Student: A lone glutamate sits among the aromatic rings of this site on the 30 kDa subunit of NADH dehydrogenase (ubiquinone) from Methanoregulaceae. What does such a surface want from a 75-residue minibinder?

The target is: MVLDQQTTIPISIDELVARTAQLKNDGCRLVQIGCTQVGDDFEINYVFDKDFVLTNLRITVKQDTIIPSVSGVFFGAFVYENEIHDLYGITVKGMNIDFNGHFYRTTVKHPFTVTVTKGGEE

The starting binder is: QELFKLEEVADVLREFISYFDGITLEVVRKGGYAYLIFTNKNGNILRIRVKDGKKITPAQQRNMLREVIDWVESQ

Predicted complex (target, then binder):
């Protein structure tokens, strides 16, 4: 499969920011950051592109792992980082723009605690 | 599948642009559409059009925010 053959590099979280900075210096752009739950683990894939060649830096973490933000390297990374925090509860430290769990705003209550502002799903 | 009102999305966009001096967002409804009109202090404009009354998906919110980010970074 082409995507499976586009370089996937498993890395530690300690390497994440440095490896991201290297890719930026090499002229890559950040395509997306995606999170997939696999059992009790979360695979977080940082996908970069240069000249139609994809590079995926992959970390595997637990829900309570604190991940360093890459928004200091790629400004727009905060979009995906806030989404991951909102949806999975994983803490991303040092985001340039932090919505504090309110990236997806809704008048609908959160699943276990929410106070709805105007009722219902929206 | 979460769906958001335009006003909820606009609140997120207003919070984002509040990190920058001199950017405003005005929402104008006309002709069955809502226009999100961003203006910077130099008078440069970004206009995003959505169908009025249509709920917004998470993917659409991300895409709208990315469009605003790209515009801000190009200024």
């Amino acid at each position: 499969m082409v995507l499976d053959q586009q370089t996937t590099i498993p890395i530690s979280i300690d390497e994440l920011v440095a490896r991201t900075a290297q890719l930026k210096n090499d002229g890559c752009r950040l395509v997306q950051i995606g999170c997939t739950q696999v059992g009790d683990d979360f695979e977080i894939n940082y996908v970069f592109d240069k000249d139609f060649v994809l590079t995926n830096l992959r970390i595997t973490v637990k829900q309570d792992t604190i991940i360093p933000s890459v928004s200091g390297v790629f400004f727009g990374a905060f979009v995906y980082e806030n989404e991951i925090h909102d949806l999975y509860g994983i803490t991303v430290k040092g985001m340039n723009i932090d919505f504090n769990g309110h990236f997806y705003r809704t008048t609908v209550k959160h699943p276990f605690t929410v106070t709805v502002t105007k009722g219902g799903e929206e | 599948q979460e769906l958001f009102k335009l006003e909820e999305v606009a609140d997120v966009l207003r919070e984002f642009i509040s990190y920058f001096d001199g950017i405003t967002l005005e929402v104008v409804r006309k002709g069955g559409y809502a226009y999100l009109i961003f203006t910077n202090k130099n008078g440069n404009i970004l206009r995003i059009r959505v169908k009025d009354g249509k709920k917004i998906t998470p993917a659409q919110q991300r895409n709208m925010l990315r469009e605003v980010i790209d515009w801000v970074e190009s200024q």

Tutor: Every structure and change in binding here is predicted, not measured. Each candidate mutates the baseline, meaning the best binder so far.

Student: Does Glu8Gln improve predicted binding?

Tutor: No, it is predicted to be neither better nor worse. Glu8, in the binder's first helix, rests against target Thr106. Glutamine keeps that contact and hydrogen-bonds to the backbone of target Arg105, but binder Phe20 loses touch with target Phe75. The baseline stays.

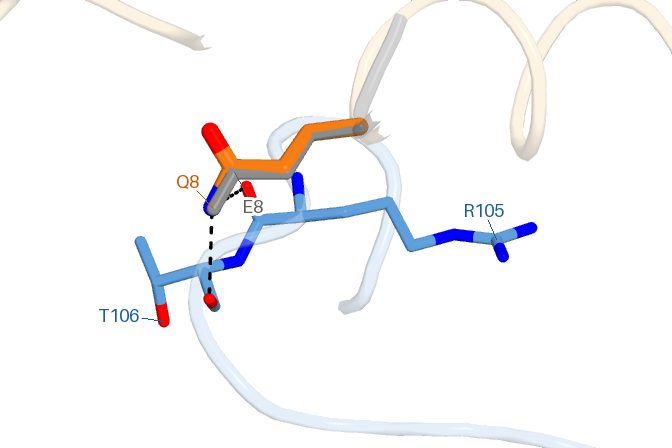
Glu8Gln beside target Arg105 and Thr106, with the old side chain gray, the new one orange and target residues blue. Only one of the repeated predictions is pictured each time, with dashes for its possible hydrogen bonds; only those that persist from model to model count as bonds in the text.

Student: Should we expect Tyr19Asp to help?

Tutor: No, expect a steep decline. This first-helix tyrosine lies against target Ile97, and the variant cannot be placed reliably. A short, charged side chain probably suits that greasy neighbor poorly.

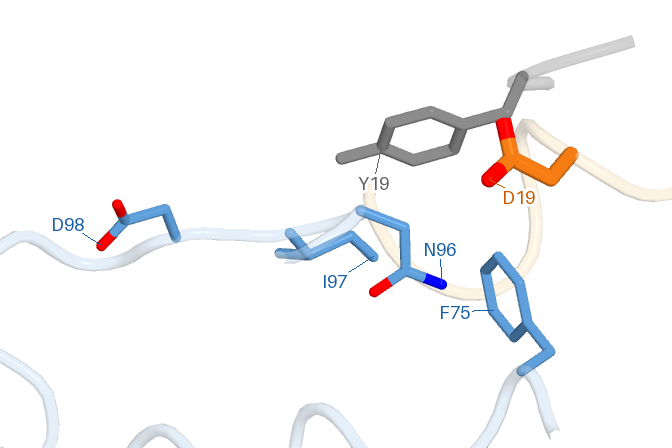
Tyr19Asp with target Phe75, Asn96, Ile97 and Asp98.

Student: I can only afford improvements. Does Glu8Met with Tyr19Leu qualify?

Tutor: It doesn't; predicted binding goes down. The original residues meet target Thr106 and Ile97, respectively. The new contacts are uncertain, and either mutation could be responsible.

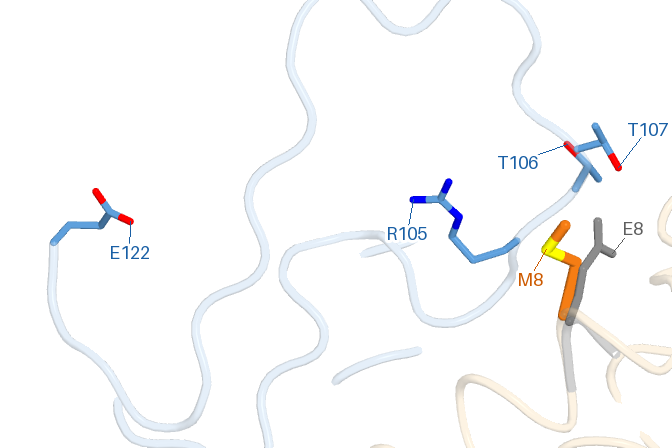
Glu8Met with target Arg105, Thr106 and Thr107.

Student: Would Tyr19Gln with Gln61Phe be expected to raise or lower binding?

Tutor: Lower it, most likely, and no dependable pose emerges. Gln61, in the binder's second helix, hydrogen-bonds to the backbone of target Phe103, which a phenylalanine side chain cannot do. Losing the ring at binder position 19 may also matter.

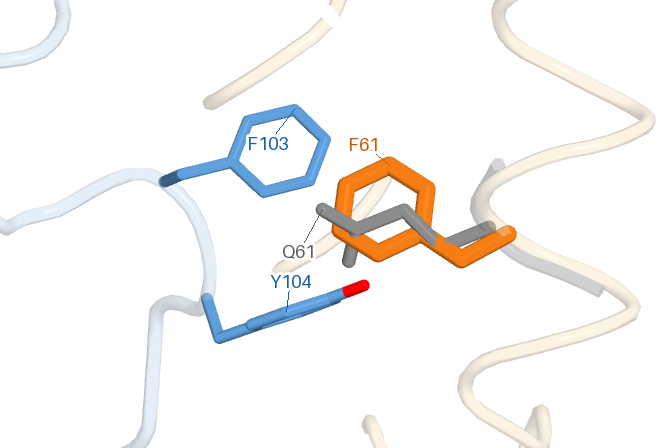
Gln61Phe, overlaid on the earlier pose, with target Phe103 and Tyr104.

Student: Is Leu3Ser with Glu15Tyr an improvement?

Tutor: No, a predicted regression. Binder Leu3 sits in a loop without steady target contact, while first-helix Glu15 leans on target Phe99. With the variant's placement unclear, contacts don't explain the loss.

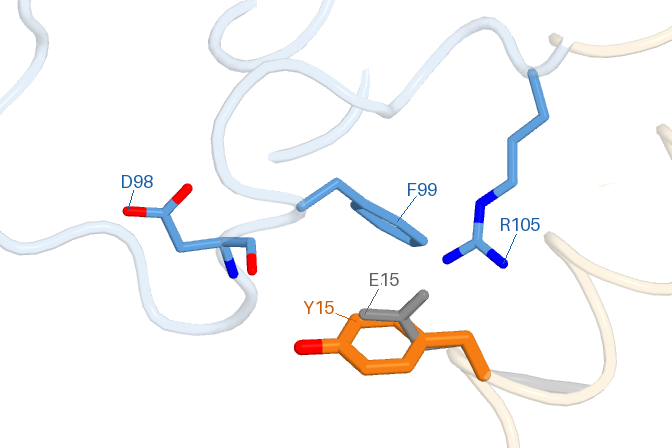
Glu15Tyr, overlaid on the earlier pose, with target Asp98, Phe99 and Arg105.

Student: If we introduce Glu8Asp and Tyr19Gln, should the binder improve?

Tutor: No, expect a decline. The new geometry is uncertain. Again the ring against target Ile97 is gone, which makes Tyr19Gln a suspect, though this pair doesn't isolate it.

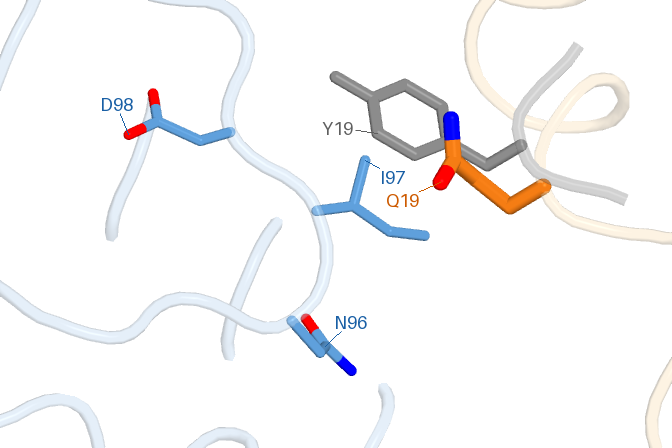
Tyr19Gln with target Asn96, Ile97 and Asp98.

Student: Does Ile69Val earn a place in my budget?

Tutor: It does; predicted binding goes up, making this the baseline. The smaller second-helix residue keeps target Phe75 and Phe78 but leaves Gly76. The binder shifts, and its hydrogen bond to target Tyr104 passes from Arg62 to the Pro58 backbone. Less bulk may let the helix settle better.

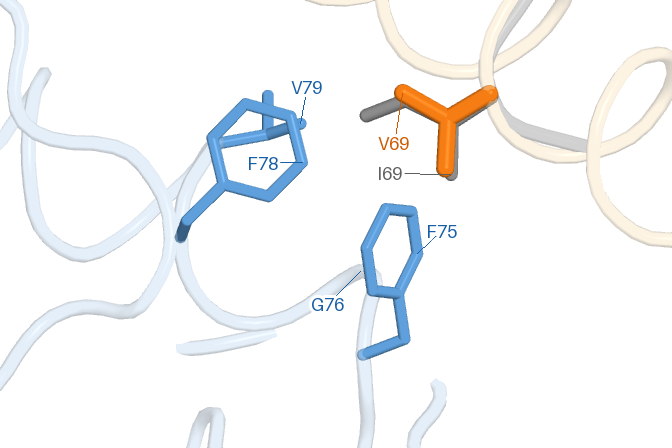
Ile69Val with target Phe75, Gly76, Phe78 and Val79.

Student: Which way would Phe20Pro move predicted binding?

Tutor: Sharply down, most likely, with no trustworthy pose. This loop residue touches target Phe75 in the starting design. Proline removes the aromatic ring and may distort the backbone.

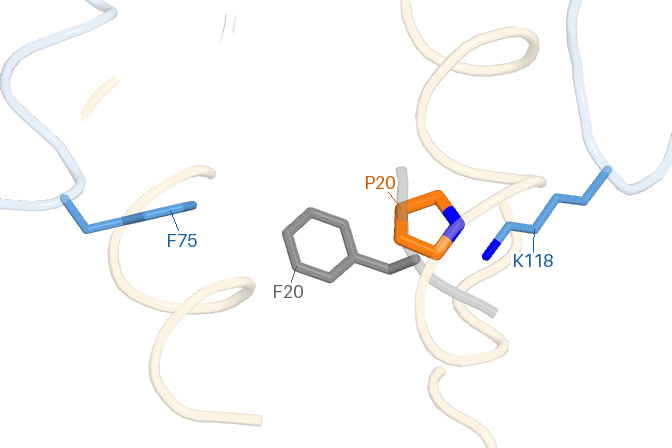
Phe20Pro, overlaid on the earlier pose, with target Phe75 and Lys118.

Student: Does Ile17Asp represent an improvement?

Tutor: No, a large predicted regression. Binder Ile17 has no steady target contact, and the variant's placement is unresolved. Aspartate may destabilize the first helix or its packing within the binder.

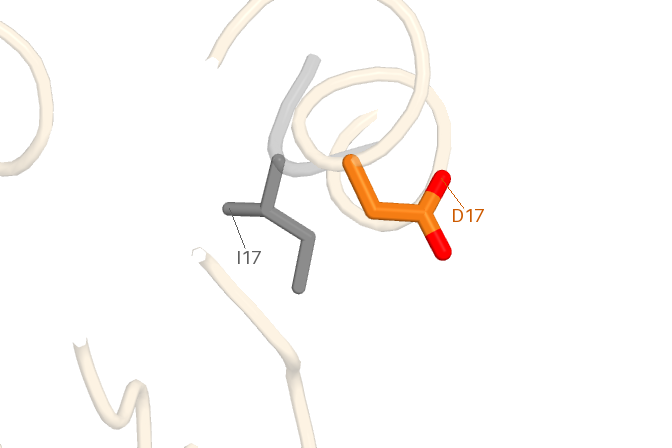
Ile17Asp, with no target residue close enough to draw.

Student: Should we expect a gain from Glu15Lys?

Tutor: No, expect a decline. Both side chains reach target Phe99, but binder Glu8 loses a contact with target Arg105. A positive charge near that arginine may be unwelcome.

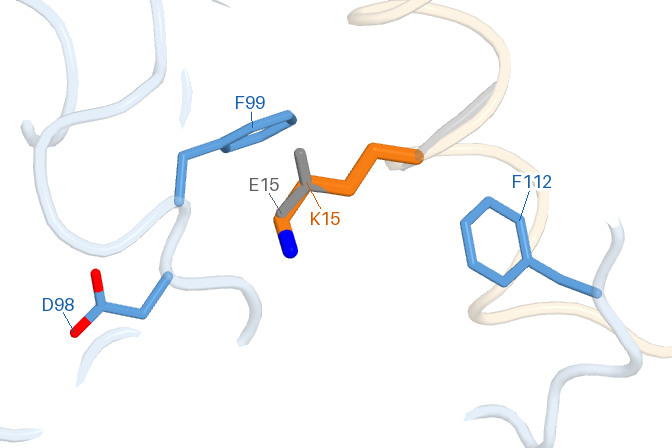
Glu15Lys with target Asp98, Phe99 and Phe112.

Student: Is Tyr19Val worth paying for?

Tutor: It isn't; predicted binding falls steeply, and the pose is undetermined. Valine is hydrophobic but short, suggesting that covering target Ile97 takes tyrosine's reach or flat ring.

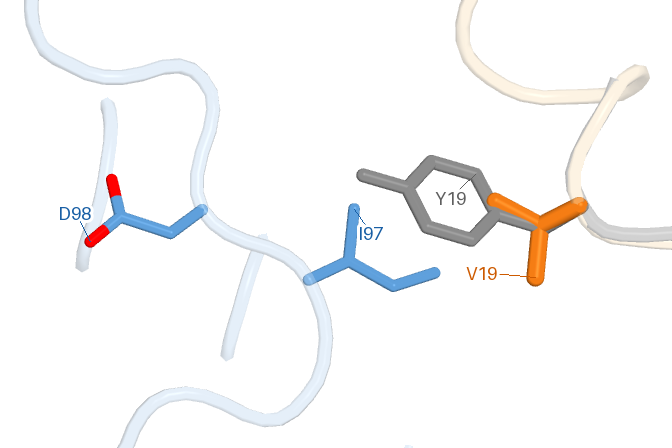
Tyr19Val, overlaid on the earlier pose, with target Ile97 and Asp98.

Student: Is Gly22Asp predicted to raise or lower binding?

Tutor: Neither; it is expected to leave binding unchanged. This loop position makes no lasting target contact with either residue, and glycine stays.

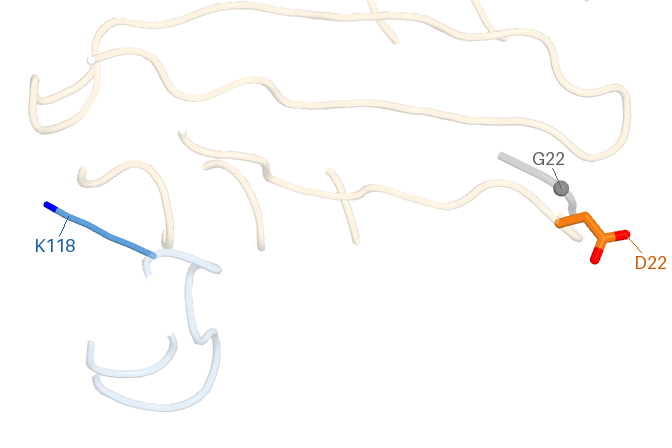
Gly22Asp with target Lys118.

Student: Does Arg66Ile with Val69Leu improve on the baseline?

Tutor: No, it is predicted to regress. In the second helix, isoleucine gives up arginine's hydrogen bond to the target Gly76 backbone and meets target Val79 and Tyr80. Leucine loses target Phe78, while binder Phe16 and Glu73 lose target Phe75. Crowding is plausible, but neither mutation is isolated.

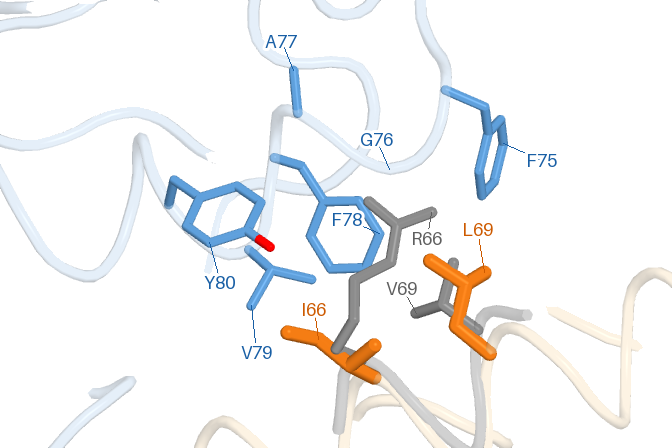
Arg66Ile and Val69Leu with target Phe75 through Tyr80.

Student: With Ser18Glu, should the binder improve?

Tutor: No, expect no meaningful change. Neither residue steadily engages the target from this first-helix position, so serine remains.

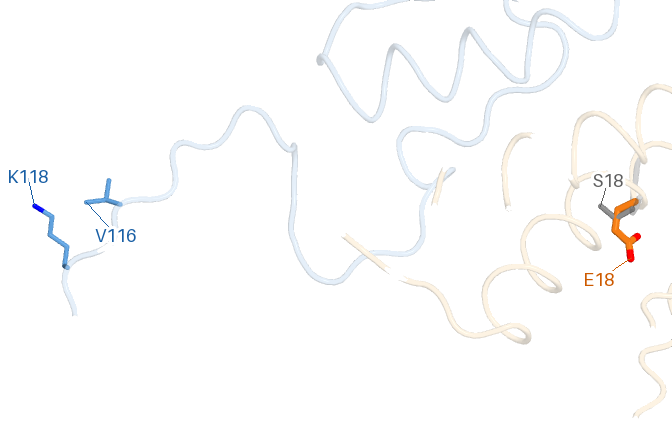
Ser18Glu with target Val116 and Lys118.

Student: Does Arg62Ile qualify for my budget?

Tutor: It doesn't; computed binding drops a long way. This second-helix arginine lies along target Val79 and Tyr80 and forms a salt bridge with Glu83, the site's lone glutamate. The variant has no reliable pose, but isoleucine cannot supply that charge pairing.

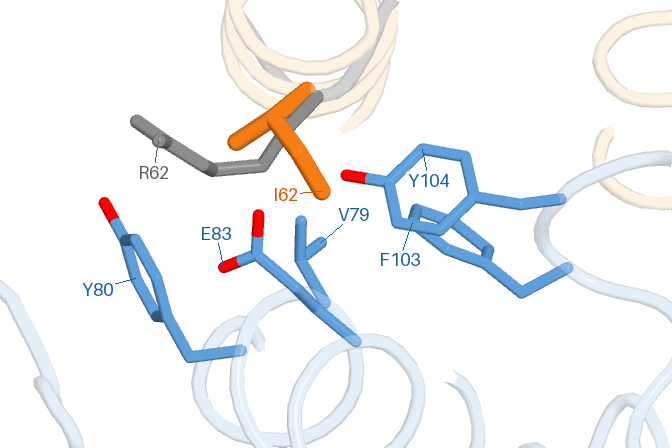
Arg62Ile, overlaid on the earlier pose, with target Val79, Tyr80 and Glu83.

Student: Would Arg66Leu be expected to strengthen or weaken binding?

Tutor: Strengthen it, most likely, so it joins the baseline. Leucine drops the hydrogen bond to target Gly76, keeps Tyr80 and picks up Val79, which binder Arg62 releases. Nonpolar packing seems to suit this patch.

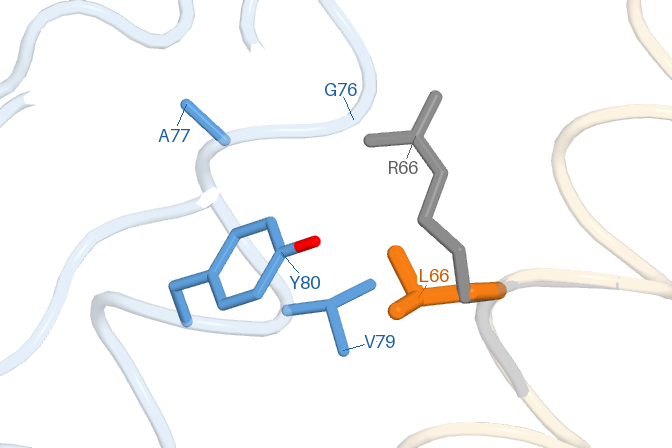
Arg66Leu with target Gly76, Val79 and Tyr80.

Student: Is Leu65Met an improvement?

Tutor: Yes, a predicted improvement, and it carries forward. Both residues sit against target Val79 and Phe103 from the second helix, so contacts alone don't explain it. Flexible methionine may fit more comfortably.

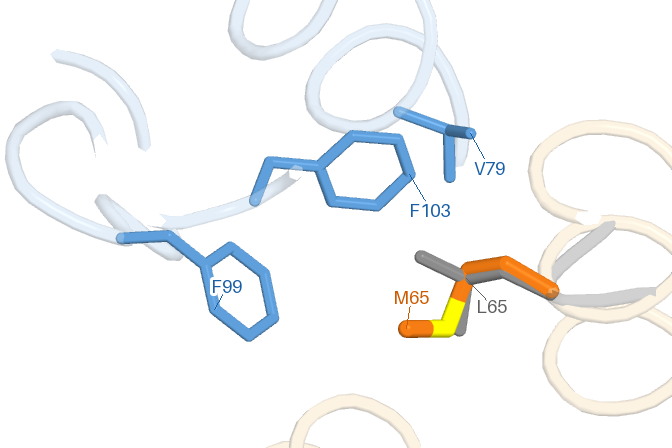
Leu65Met with target Val79, Phe99 and Phe103.

Student: If we introduce Gln61Arg, should we expect a gain?

Tutor: No, expect a large decline. Arginine retains the hydrogen bond to the target Phe103 backbone, but the binder shifts, and its Phe4, Glu8 and Val12 all lose target Arg105. The longer side chain may not fit the original arrangement.

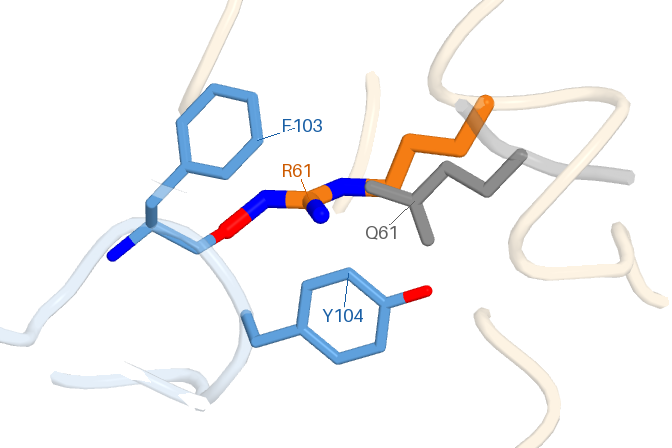
Gln61Arg with target Phe103 and Tyr104.

Student: Does Glu2Leu with Glu8Asp merit the expense?

Tutor: It does; predicted binding goes up, and both enter the baseline. In a binder loop, Glu2 only grazes target Thr106, while leucine also brushes target Leu87, Pro111 and Phe112. Binder Asp8 keeps the contact with target Arg105. Light hydrophobic contact may help, but neither mutation can take sole credit.

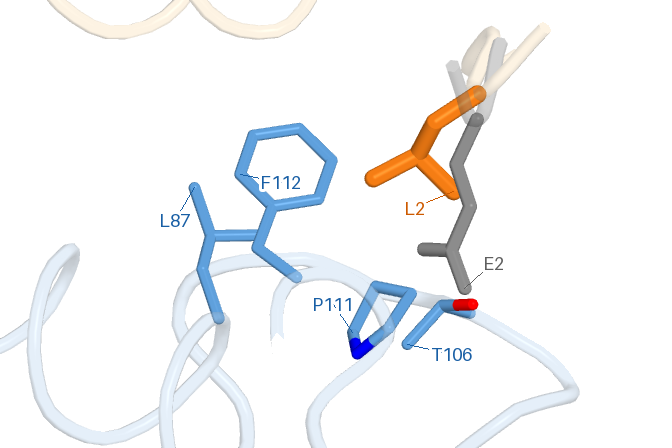
Glu2Leu with target Leu87, Thr106, Pro111 and Phe112.

Student: Which candidate is best overall?

Tutor: That one, carrying Glu2Leu, Glu8Asp, Leu65Met, Arg66Leu and Ile69Val. It is predicted to bind far better than the start, with a confidently modelled interface.

Its sequence is: QLLFKLEDVADVLREFISYFDGITLEVVRKGGYAYLIFTNKNGNILRIRVKDGKKITPAQQRNMMLEVVDWVESQ

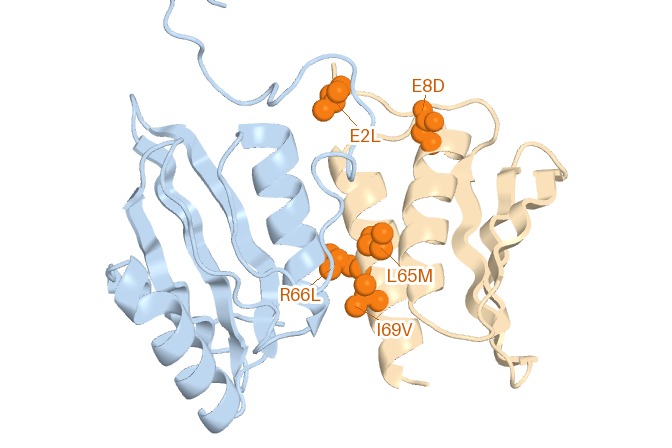
The final complex, with the target pale blue, the binder pale orange and side chains that differ from the start as orange spheres.

Student: So what does this target want?

Tutor: The predictions favor well-fitted hydrophobic cover. From the binder's first helix, Val12 meets target Phe99 and Phe103, Phe16 meets target Phe75 and Phe78, and aromatic Tyr19 covers target Ile97. The second helix does best with flexible Met65, nonpolar Leu66 and small Val69.

Around that core, they favor binder Arg62 paired with target Glu83, binder Gln61 bonded to the target Phe103 backbone, and binder Phe4 and Pro58 against target Tyr104. Binder Glu15 ends up salt-bridged to target Arg105, while position 8 tolerates losing its charge.

They argue against replacing the binder's Tyr19 or Arg62, putting lysine at 15 or arginine at 61, and risking its fold with aspartate at 17 or proline at 20.